A binder at this site on a DUF1876 domain-containing protein from Actinomycetota had to satisfy two kinds of surface at once. One was a stretch of strands offering backbone groups, threonines, histidines and glutamates. The other was helical, with aspartates and an arginine close to a small nonpolar patch. Covering such groups strips away their water, a cost that new contacts have to repay.

Target sequence: MTHTWNVTVQLFDADDLVREGRLTTAHAVLTTSAGTTLEAHGEARRNPDDPPVPEIGEELATARALRDLADRLLAATSDDIAAFEHHPVHLDA

Starting antibody Fv: VH: QVQLVQSGAEVKKPGASVKVSCKASGYTFTTYPIHWVRQAPGQGLEWMGYIFPENGVTKYNEKFRGKATMTSDTSASTAYMELSSLRSDDTAVYYCARQSRSSNALGYWGQGTTVTVSS VL: DIVMTQSPSTLSASVGDRVTITCKASQDIRKYLAWYQQKPGKAPKLLISDASTLESGVPSRFSGSGSGTEFTLTISSLQPDDFATYFCQQNLFQPWTFGQGTKLEIK

Predicted complex (target, then binder):
């Protein structure tokens, strides 16, 4: 029997907002086949004086969110967490 | 601007129940869980659990399982926490909170709802 | 449950002092430690996430350090607005747990 887990990453990019420089944040949400959720975050910050380079901030924020998610899977607790110990993680990006 | 606005103070007798609301604005309500945190008078903070509005999934600190029931209404952008079979040691301020955009730390807080349980 | 132990429980200090508050976790929580400030009658305010990341709008005199089991919040030059209670919190293992608090008082 194959079990599929999904990860959704939402990206928030301040490229078009003139504020305190450039901040990209990533919010990752893992959903298991049993309906359990875990969430994780990543960010990438750039000085306002640097030229914008599209996607580098998004890639870094995403990578950090996925690393955060891995840490949280390993730390998982409660009855929902018992299900994680038997299921692989599948990342959709 | 993210904002969480809670319902007003409640005075209840032992054995009653209370339902606290937390209305969210300034972000897409379904994209983040709403956490509940309790603070008894003169005491520290206790994490009670959260609800994820997108799918209704809840996680409870086992200390509060059976005592607290967390729900949400996505059409109203509102989370609820109901406390049942109230006792005097349920007297506390109850906060709703949301994670900051860049971490699981709690960056946005409601103003708190004082629940007083007295005979 | 992971026990978070803060020291000291109460700290008396004067404006301009450098103060340090320590938080100890009963097991390895890596970087997953937050610091909050709370004034009487108010909700907690997030200062620091992930041990050392200063939240937007928080004065630069606040800094955090540490990893694993021992963490420190430092205020480099105490201001009148900084007299409050400070809580650490781990958010790696559920249930998420707070330290008992450190009350920072004017000397």
């Amino acid at each position: 029997m194959t079990h599929t887990w999904n990860v959704t990453v939402q990206l928030f990019d301040a490229d078009d907002l003139v504020r305190e420089g450039r901040l990209t944040t990533a919010h990752a949400v893992l959903t298991t086949s049993a309906g359990t959720t875990l969430e994780a975050h990543g960010e990438a910050r750039r000085n306002p004086d640097d030229p914008p380079v599209p996607e580098i901030g998004e890639e870094l924020a995403t990578a950090r969110a996925l690393r955060d998610l891995a840490d949280r899977l390993l730390a998982a607790t409660s009855d929902d967490i018992a299900a994680f110990e038997h299921h692989p993680v599948h990342l959709d990006a | 601007q993210v904002q969480l606005v809670q319902s007003g103070a409640e005075v209840k007798k032992p054995g009653a129940s209370v339902k606290v609301s937390c209305k969210a604005s300034g972000y897409t309500f379904t994209t983040y869980p709403i956490h509940w945190v309790r603070q008894a008078p003169g005491q520290g903070l206790e994490w009670m659990g959260y609800i994820f509005p997108e799918n209704g999934v809840t996680k409870y600190n086992e200390k509060f399982r059976g005592k607290a029931t967390m729900t949400s209404d996505t059409s109203a952008s509102t989370a609820y926490m109901e406390l049942s079979s109230l006792r005097s040691d349920d007297t506390a301020v109850y906060y709703c909170a949301r994670q900051s955009r860049s971490s699981n730390a709690l960056g946005y807080w409601g103003q708190g709802t004082t629940v007083t349980v007295s005979s | 449950d992971i026990v978070m132990t803060q020291s000291p429980s109460t700290l008396s200090a004067s404006v301009g002092d450098r103060v340090t508050i320590t938080c100890k976790a009963s097991q390895d929580i890596r970087k997953y430690l937050a610091w909050y400030q709370q004034k009487p009658g108010k909700a907690p305010k997030l200062l620091i996430s992930d041990a050392s990341t200063l939240e937007s709008g928080v004065p630069s005199r606040f800094s955090g350090s540490g990893s694993g089991t021992e963490f420190t919040l430092t205020i480099s030059s105490l201001q009148p607005d900084d007299f409050a209670t400070y809580f650490c919190q781990q958010n790696l293992f559920q249930p998420w747990t707070f330290g008992q608090g450190t009350k920072l008082e004017i000397k």

Every structure here came from a model, and every effect on binding was computed from those structures, not measured. Residues are numbered sequentially along each chain, with the antibody's marked heavy or light. Each variant was made from, and compared with, the best design so far, called the incumbent.

## Variant 1: heavy 50 and light 32

Arginine in place of heavy Tyr50, with glutamate in place of light Tyr32, was predicted to destabilize the complex. In the starting design, light Tyr32 in CDR-L1 hydrogen-bonded to the target's helical Asp68 and Asp71 and lay against both and Arg72. Heavy Tyr50 in CDR-H2 only grazed target Thr37. The variant could not be placed reliably, but a glutamate facing two aspartates would plausibly be repelled. The starting design remained the incumbent.

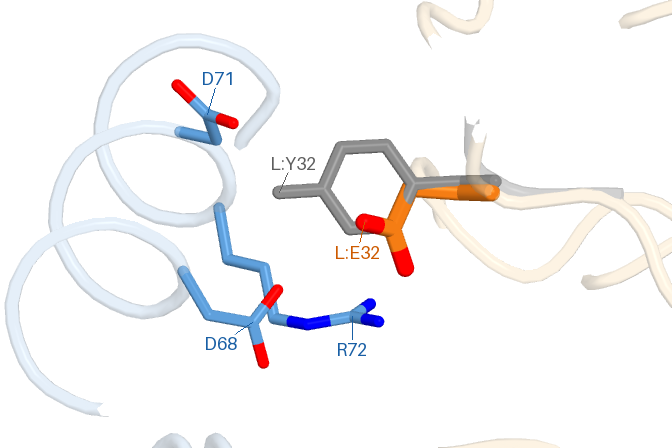
Glutamate (orange, new) in place of light Tyr32 (gray, old) is overlaid on the earlier pose beside target Asp68, Asp71 and Arg72 (blue). The close-ups each come from a single predicted structure, whose polar contacts are dashed; some don't hold up in repeat predictions, and the text doesn't count them.

## Variant 2: heavy 100 and light 32

Glycine in place of heavy Ser100 and phenylalanine in place of light Tyr32 were together expected to hurt, and neither was kept. No dependable binding geometry emerged. Phenylalanine retained the ring but lacked the hydroxyl for bonding to target Asp68 and Asp71. Heavy Ser100 had hardly met target His41, although glycine there may have loosened CDR-H3, so the missing hydroxyl was only one possible cause.

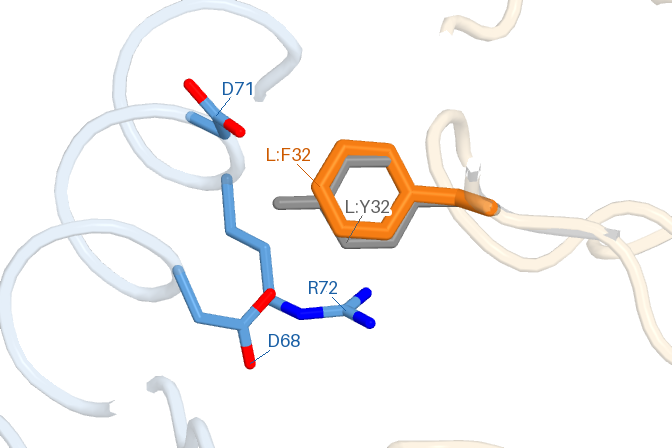
Phenylalanine in place of light Tyr32 is overlaid on the earlier pose with target Asp68, Asp71 and Arg72.

## Variant 3: heavy 33 and light 32

This variant carried leucine in place of heavy Pro33 and valine in place of light Tyr32, and was predicted to impair binding. The proline, in CDR-H1, had rested on target Glu39. The new contacts were too uncertain to read, but a short, nonpolar valine could hardly have matched the tyrosine's reach or hydrogen bonds. The incumbent stood.

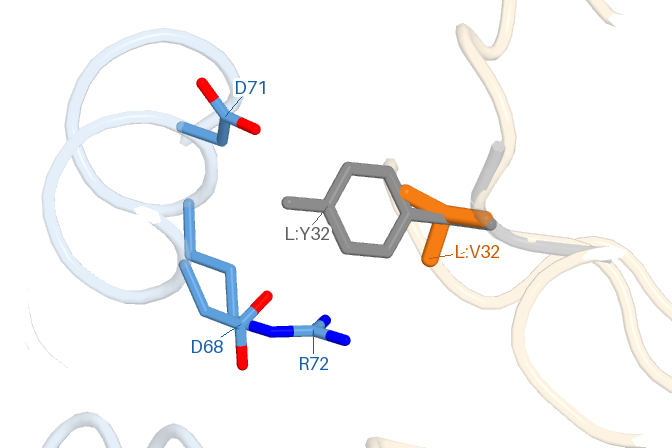
Valine in place of light Tyr32 is set on the earlier pose near target Asp68, Asp71 and Arg72.

## Variant 4: light 30 and light 93

With leucine in place of light Arg30 and glutamate in place of light Phe93, the modelled interface deteriorated, and both were dropped. The arginine had formed a salt bridge with target Asp71, while the phenylalanine, in CDR-L3, had covered target Ala75. No trustworthy pose was obtained. Losing the charge pair could have been responsible, as could bringing an acid to a nonpolar patch on an already acidic helix.

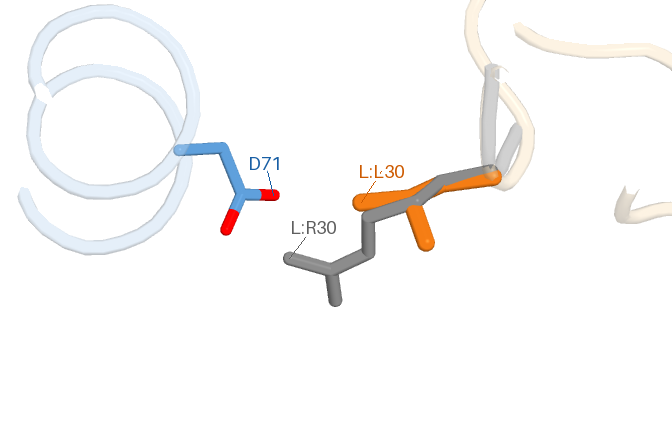
Leucine in place of light Arg30 is superimposed on the earlier pose with target Asp71.

## Variant 5: heavy 52 and heavy 103

Tyrosine in place of heavy Phe52 and histidine in place of heavy Ser103 left predicted binding about the same. The tyrosine preserved the ring's packing against target Val29 and Thr37 and also reached Glu39. The histidine, like the serine, merely brushed target His41. Elsewhere, heavy Ser102 gained a hydrogen bond to target Glu43, and light Phe93 met target Asp79. These additions brought no evident benefit, and the variant was not adopted.

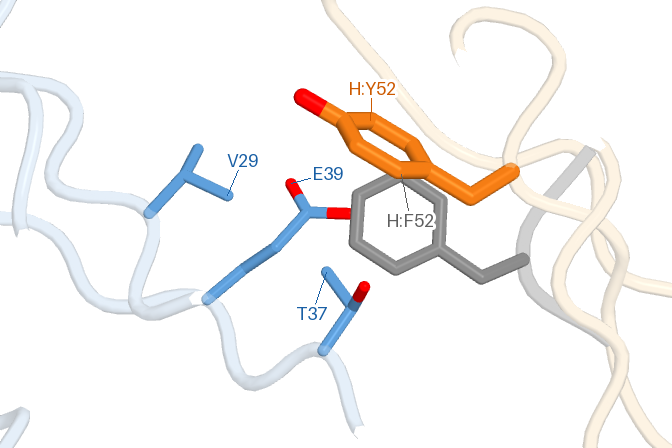
Tyrosine in place of heavy Phe52 is shown with target Val29, Thr37 and Glu39.

## Variant 6: heavy 57 and light 92

Leucine in place of heavy Val57, paired with phenylalanine in place of light Leu92, was expected neither to help nor to hurt. The valine, in CDR-H2, had skimmed target Gly35 and Thr37, whereas leucine settled against Thr31 and Gly35. The phenylalanine added target Asp71 to existing contacts with Arg72 and Ala75.

Heavy Thr31, Tyr50 and Asn104 also gained packing, but heavy Phe52 left target Thr37, and light Tyr32 lost its hold on target Asp71. Gains and losses may have cancelled, and the incumbent stayed.

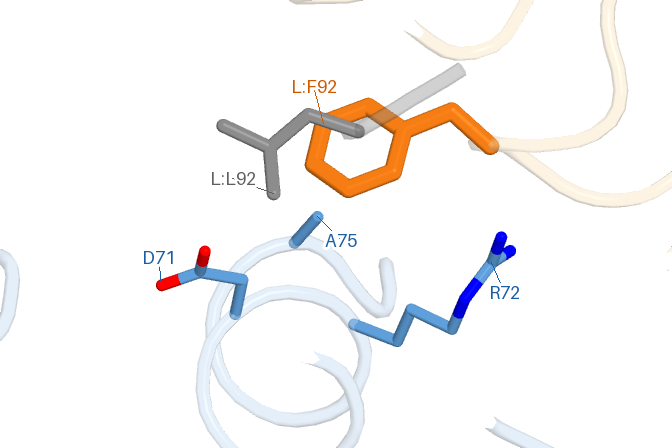
Phenylalanine in place of light Leu92 appears beside target Asp71, Arg72 and Ala75.

## Variant 7: heavy 31 and heavy 102

Glutamate in place of heavy Thr31 and leucine in place of heavy Ser102 were predicted to destabilize the complex and were set aside. The threonine had made marginal contact with target Gln10 and His27, and the serine had sat against target Glu43. A bulky nonpolar group might have suited that acid poorly, but with no reliable pose the cause stayed open.

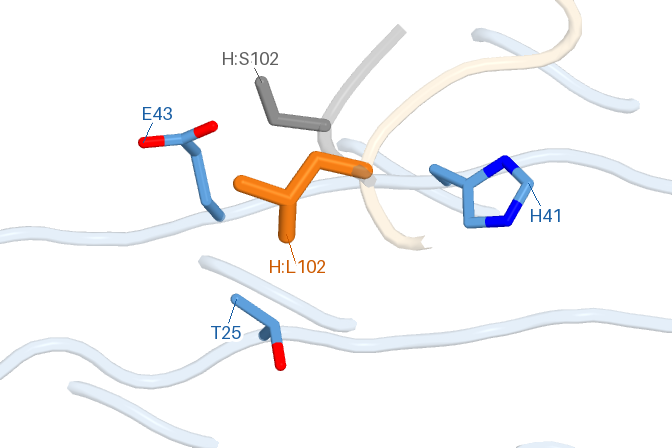
Leucine in place of heavy Ser102 is drawn with target Thr25, His41 and Glu43.

## Variant 8: heavy 55 and light 93

The modelled interface held roughly steady with serine in place of heavy Asn55 and methionine in place of light Phe93. The shorter serine gave up faint contacts with target Gly35 and Thr37. Methionine still covered target Ala75 and extended to Asp79, suggesting that this patch tolerated another large nonpolar side chain. Neither change was carried forward.

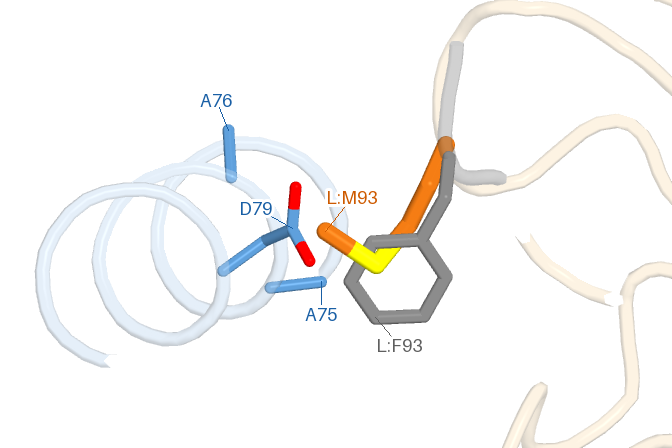
Methionine in place of light Phe93 is shown with target Ala75, Ala76 and Asp79, with the old binder overlaid on the new pose.

## Variant 9: heavy 33 and heavy 57

Phenylalanine in place of heavy Pro33 and tyrosine in place of heavy Val57 were predicted to improve binding greatly. Where proline had met only target Glu39, phenylalanine lay along Thr37, Leu38 and Glu39. The tyrosine replaced valine's glancing contacts with packing on target Thr36 and Thr37.

Heavy Gln99 also reached target His41 and light Phe93 reached target Asp79, while heavy Arg101 and light Leu92 lost packing on target Phe12 and Arg72, respectively. The two broad rings probably covered the strand more fully than the small residues had. Both went forward in the new incumbent.

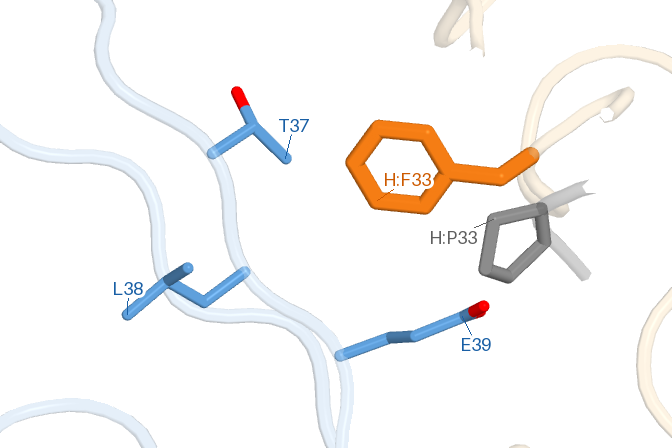
Phenylalanine in place of heavy Pro33 is seen with target Thr37, Leu38 and Glu39.

## Variant 10: heavy 104 and light 32

With tyrosine in place of heavy Asn104 and arginine in place of light Tyr32, the modelled interface deteriorated sharply. The asparagine, in CDR-H3, had hydrogen-bonded to target His41 and the backbone of Glu39. Both original residues had leaned on target Arg72, with light Tyr32 also bonding to Asp68 and Asp71.

The variant found no convincing placement and was discarded. A large ring may have crowded the space between strand and helix, and the new arginine, though attractive to aspartates, may have been repelled by target Arg72.

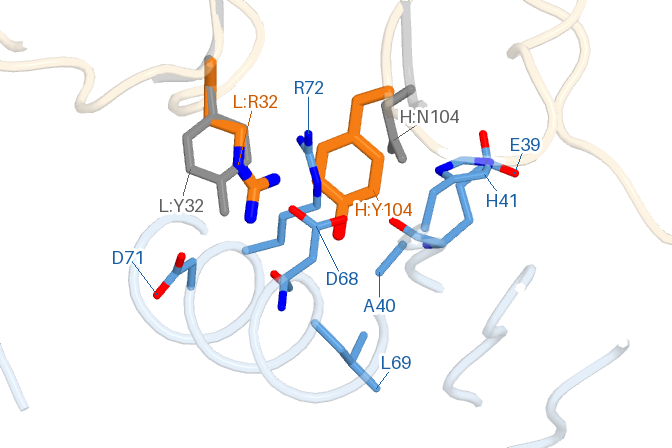
Tyrosine in place of heavy Asn104 and arginine in place of light Tyr32 are overlaid on the earlier pose among target residues including Glu39, His41, Asp68, Asp71 and Arg72.

## Variant 11: heavy 57 and light 30

Valine in place of heavy Tyr57, along with lysine in place of light Arg30, was expected to hurt. Packing on target Thr36 and Thr37 gave way to valine's slight contact with Gly35 and Thr37. Lysine maintained the salt bridge to target Asp71, the backbone of light Leu54 bonded to target Arg19, and light Leu92 regained target Arg72. The lost ring was therefore the likelier cause, though it was not tested alone. The incumbent was retained.

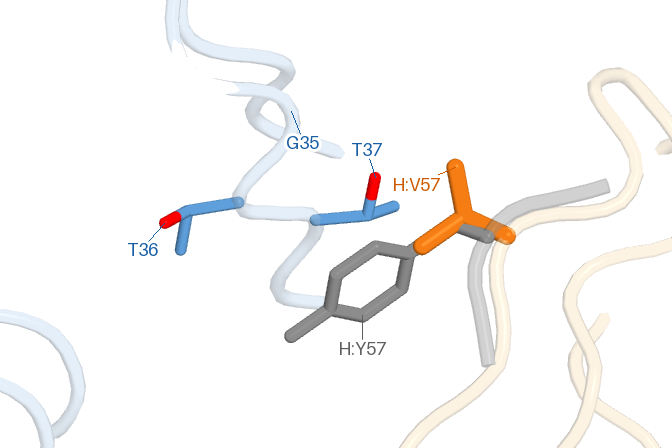
Valine in place of heavy Tyr57 is pictured with target Gly35, Thr36 and Thr37.

## Variant 12: heavy 101 and light 94

Leucine in place of heavy Arg101 and tyrosine in place of light Gln94 were predicted to impair binding and were not kept. Either residue at heavy 101 only brushed target Thr25 and His41, and the backbone bond from light 94 to target Asp79 survived. Heavy Tyr50, heavy Tyr57 and light Leu92 even gained interactions. The contacts did not explain this result.

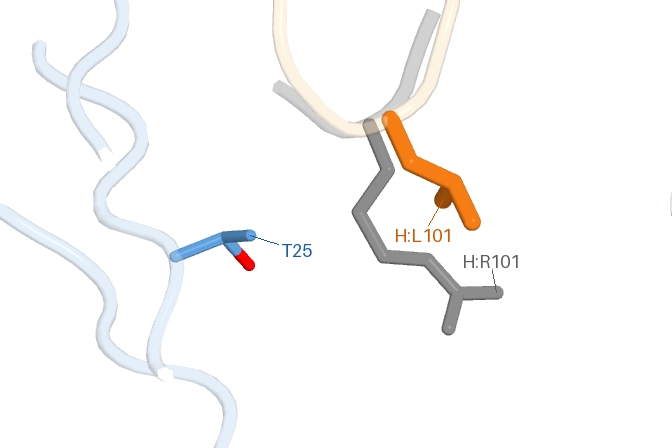
Leucine in place of heavy Arg101 is shown near target Thr25.

## Variant 13: light 54 and light 93

Phenylalanine in place of light Leu54 and tyrosine in place of light Phe93 made little difference to predicted stability. Light 54, in CDR-L2, lost a tenuous contact with target Arg19. The tyrosine stayed against target Ala75 and Asp79 and added a hydrogen bond to His90 in a target loop. That bond may have been worth little here, or been offset by the other change. The incumbent was unchanged.

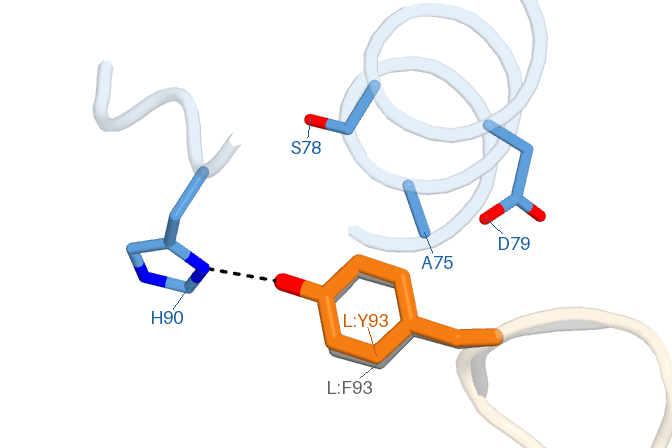
Tyrosine in place of light Phe93 appears with target Ala75, Ser78, Asp79 and His90.

## Variant 14: heavy 33 and heavy 104

Histidine in place of heavy Phe33, with serine in place of heavy Asn104, was predicted to stabilize the complex. Histidine kept the packing along target Thr37, Leu38 and Glu39 and added hydrogen bonds to Thr37 and Glu39. Serine gave up asparagine's packing and side-chain bonds, but kept the backbone bond to target His41 and formed a bond to Arg72.

Heavy Asn55 and Tyr57 shifted from target Thr37 to Gly35, and heavy Ser102 lost its packing on target Glu43. A polar ring may have suited the polar strand, or the smaller serine may have eased the fit. The pair became part of the incumbent.

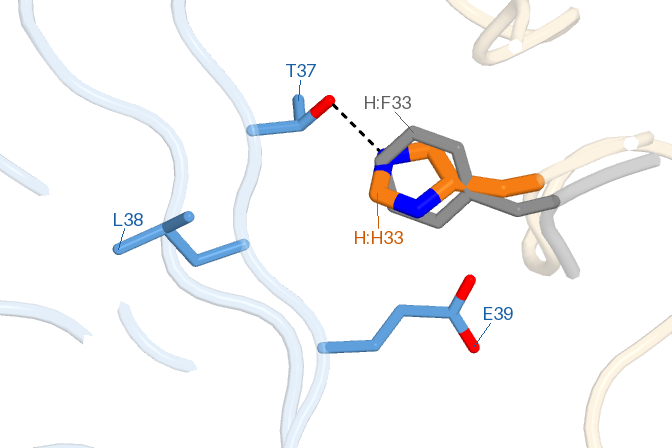
Histidine in place of heavy Phe33 is drawn beside target Thr37, Leu38 and Glu39.

## Variant 15: heavy 99 and light 93

With alanine in place of heavy Gln99 and tyrosine in place of light Phe93, the modelled interface improved, and both were kept. Alanine largely withdrew from target Glu39 and His41, against which glutamine had packed. Tyrosine remained on target Ala75 and again bonded to His90. Side-chain bonds from heavy His33 to target Glu39 and from heavy Ser104 to target Arg72 disappeared.

The same tyrosine had brought no net gain in variant 13. Alanine may thus have relieved crowding in CDR-H3, or the bond to target His90 may have mattered more in this background.

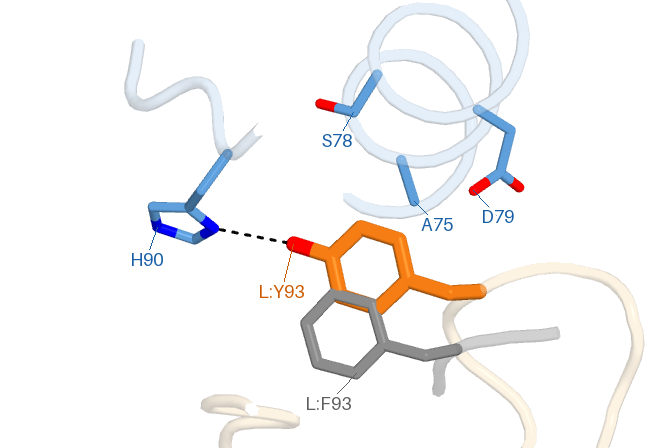
Tyrosine in place of light Phe93 is shown among target Ala75, Ser78, Asp79 and His90.

## Variant 16: heavy 33 and light 94

Phenylalanine in place of heavy His33 and asparagine in place of light Gln94 were expected to be about neutral, and the incumbent stayed. Phenylalanine lost histidine's hydrogen bonds but still covered target Thr37, Leu38 and Glu39, while light 94 kept its backbone bond to target Asp79. Heavy Asn55 switched from target Gly35 to Thr37, heavy Tyr57 left Gly35, and heavy Tyr50 lost a bond to the target's Thr37 backbone. The tie suggested that a ring at heavy 33 mattered more than its polarity.

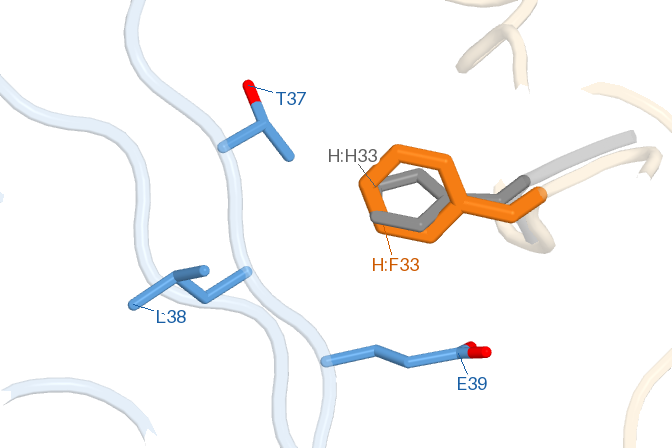
Phenylalanine in place of heavy His33 is seen beside target Thr37, Leu38 and Glu39.

## The resulting design

Variant 15 was the best overall and was predicted to bind far better than the start, although its modelled interface was only moderately certain. It differed from the start by heavy His33, Tyr57, Ala99 and Ser104, and light Tyr93.

Final sequence: VH: QVQLVQSGAEVKKPGASVKVSCKASGYTFTTYHIHWVRQAPGQGLEWMGYIFPENGYTKYNEKFRGKATMTSDTSASTAYMELSSLRSDDTAVYYCARASRSSSALGYWGQGTTVTVSS VL: DIVMTQSPSTLSASVGDRVTITCKASQDIRKYLAWYQQKPGKAPKLLISDASTLESGVPSRFSGSGSGTEFTLTISSLQPDDFATYFCQQNLYQPWTFGQGTKLEIK

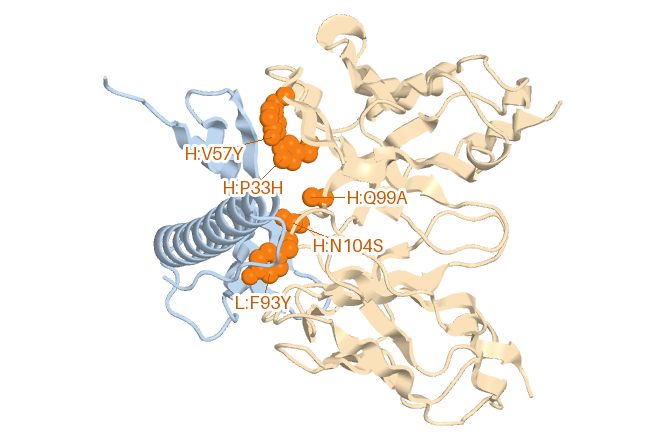
The whole final complex is shown with the target in pale blue, the binder in pale orange and the side chains that differ from the start as orange spheres.

Along the target's strand from Gly35 to Glu39, the predictions favored rings: histidine or phenylalanine at heavy 33, tyrosine at heavy 57, and phenylalanine or tyrosine at heavy 52. Near target His41, they favored a CDR-H3 with small residues at heavy 99 and 104 and backbone hydrogen bonds from heavy 103 and 104. Because changes always came in pairs, each single-position preference remained an inference.

On the helix, the favored designs had a positive charge at light 30 for target Asp71, tyrosine at light 32 for target Asp68 and Asp71, and the never-varied light Asn91 bonding to target Arg72. Sizeable, mostly nonpolar side chains at light 92 and 93 covered target Ala75. The predictions argued against replacing light Tyr32, since every variant that did so fared worse. More tentatively, they disfavored removing the charge at light 30, placing an acid at light 93, or adding bulk at heavy 102 or 104.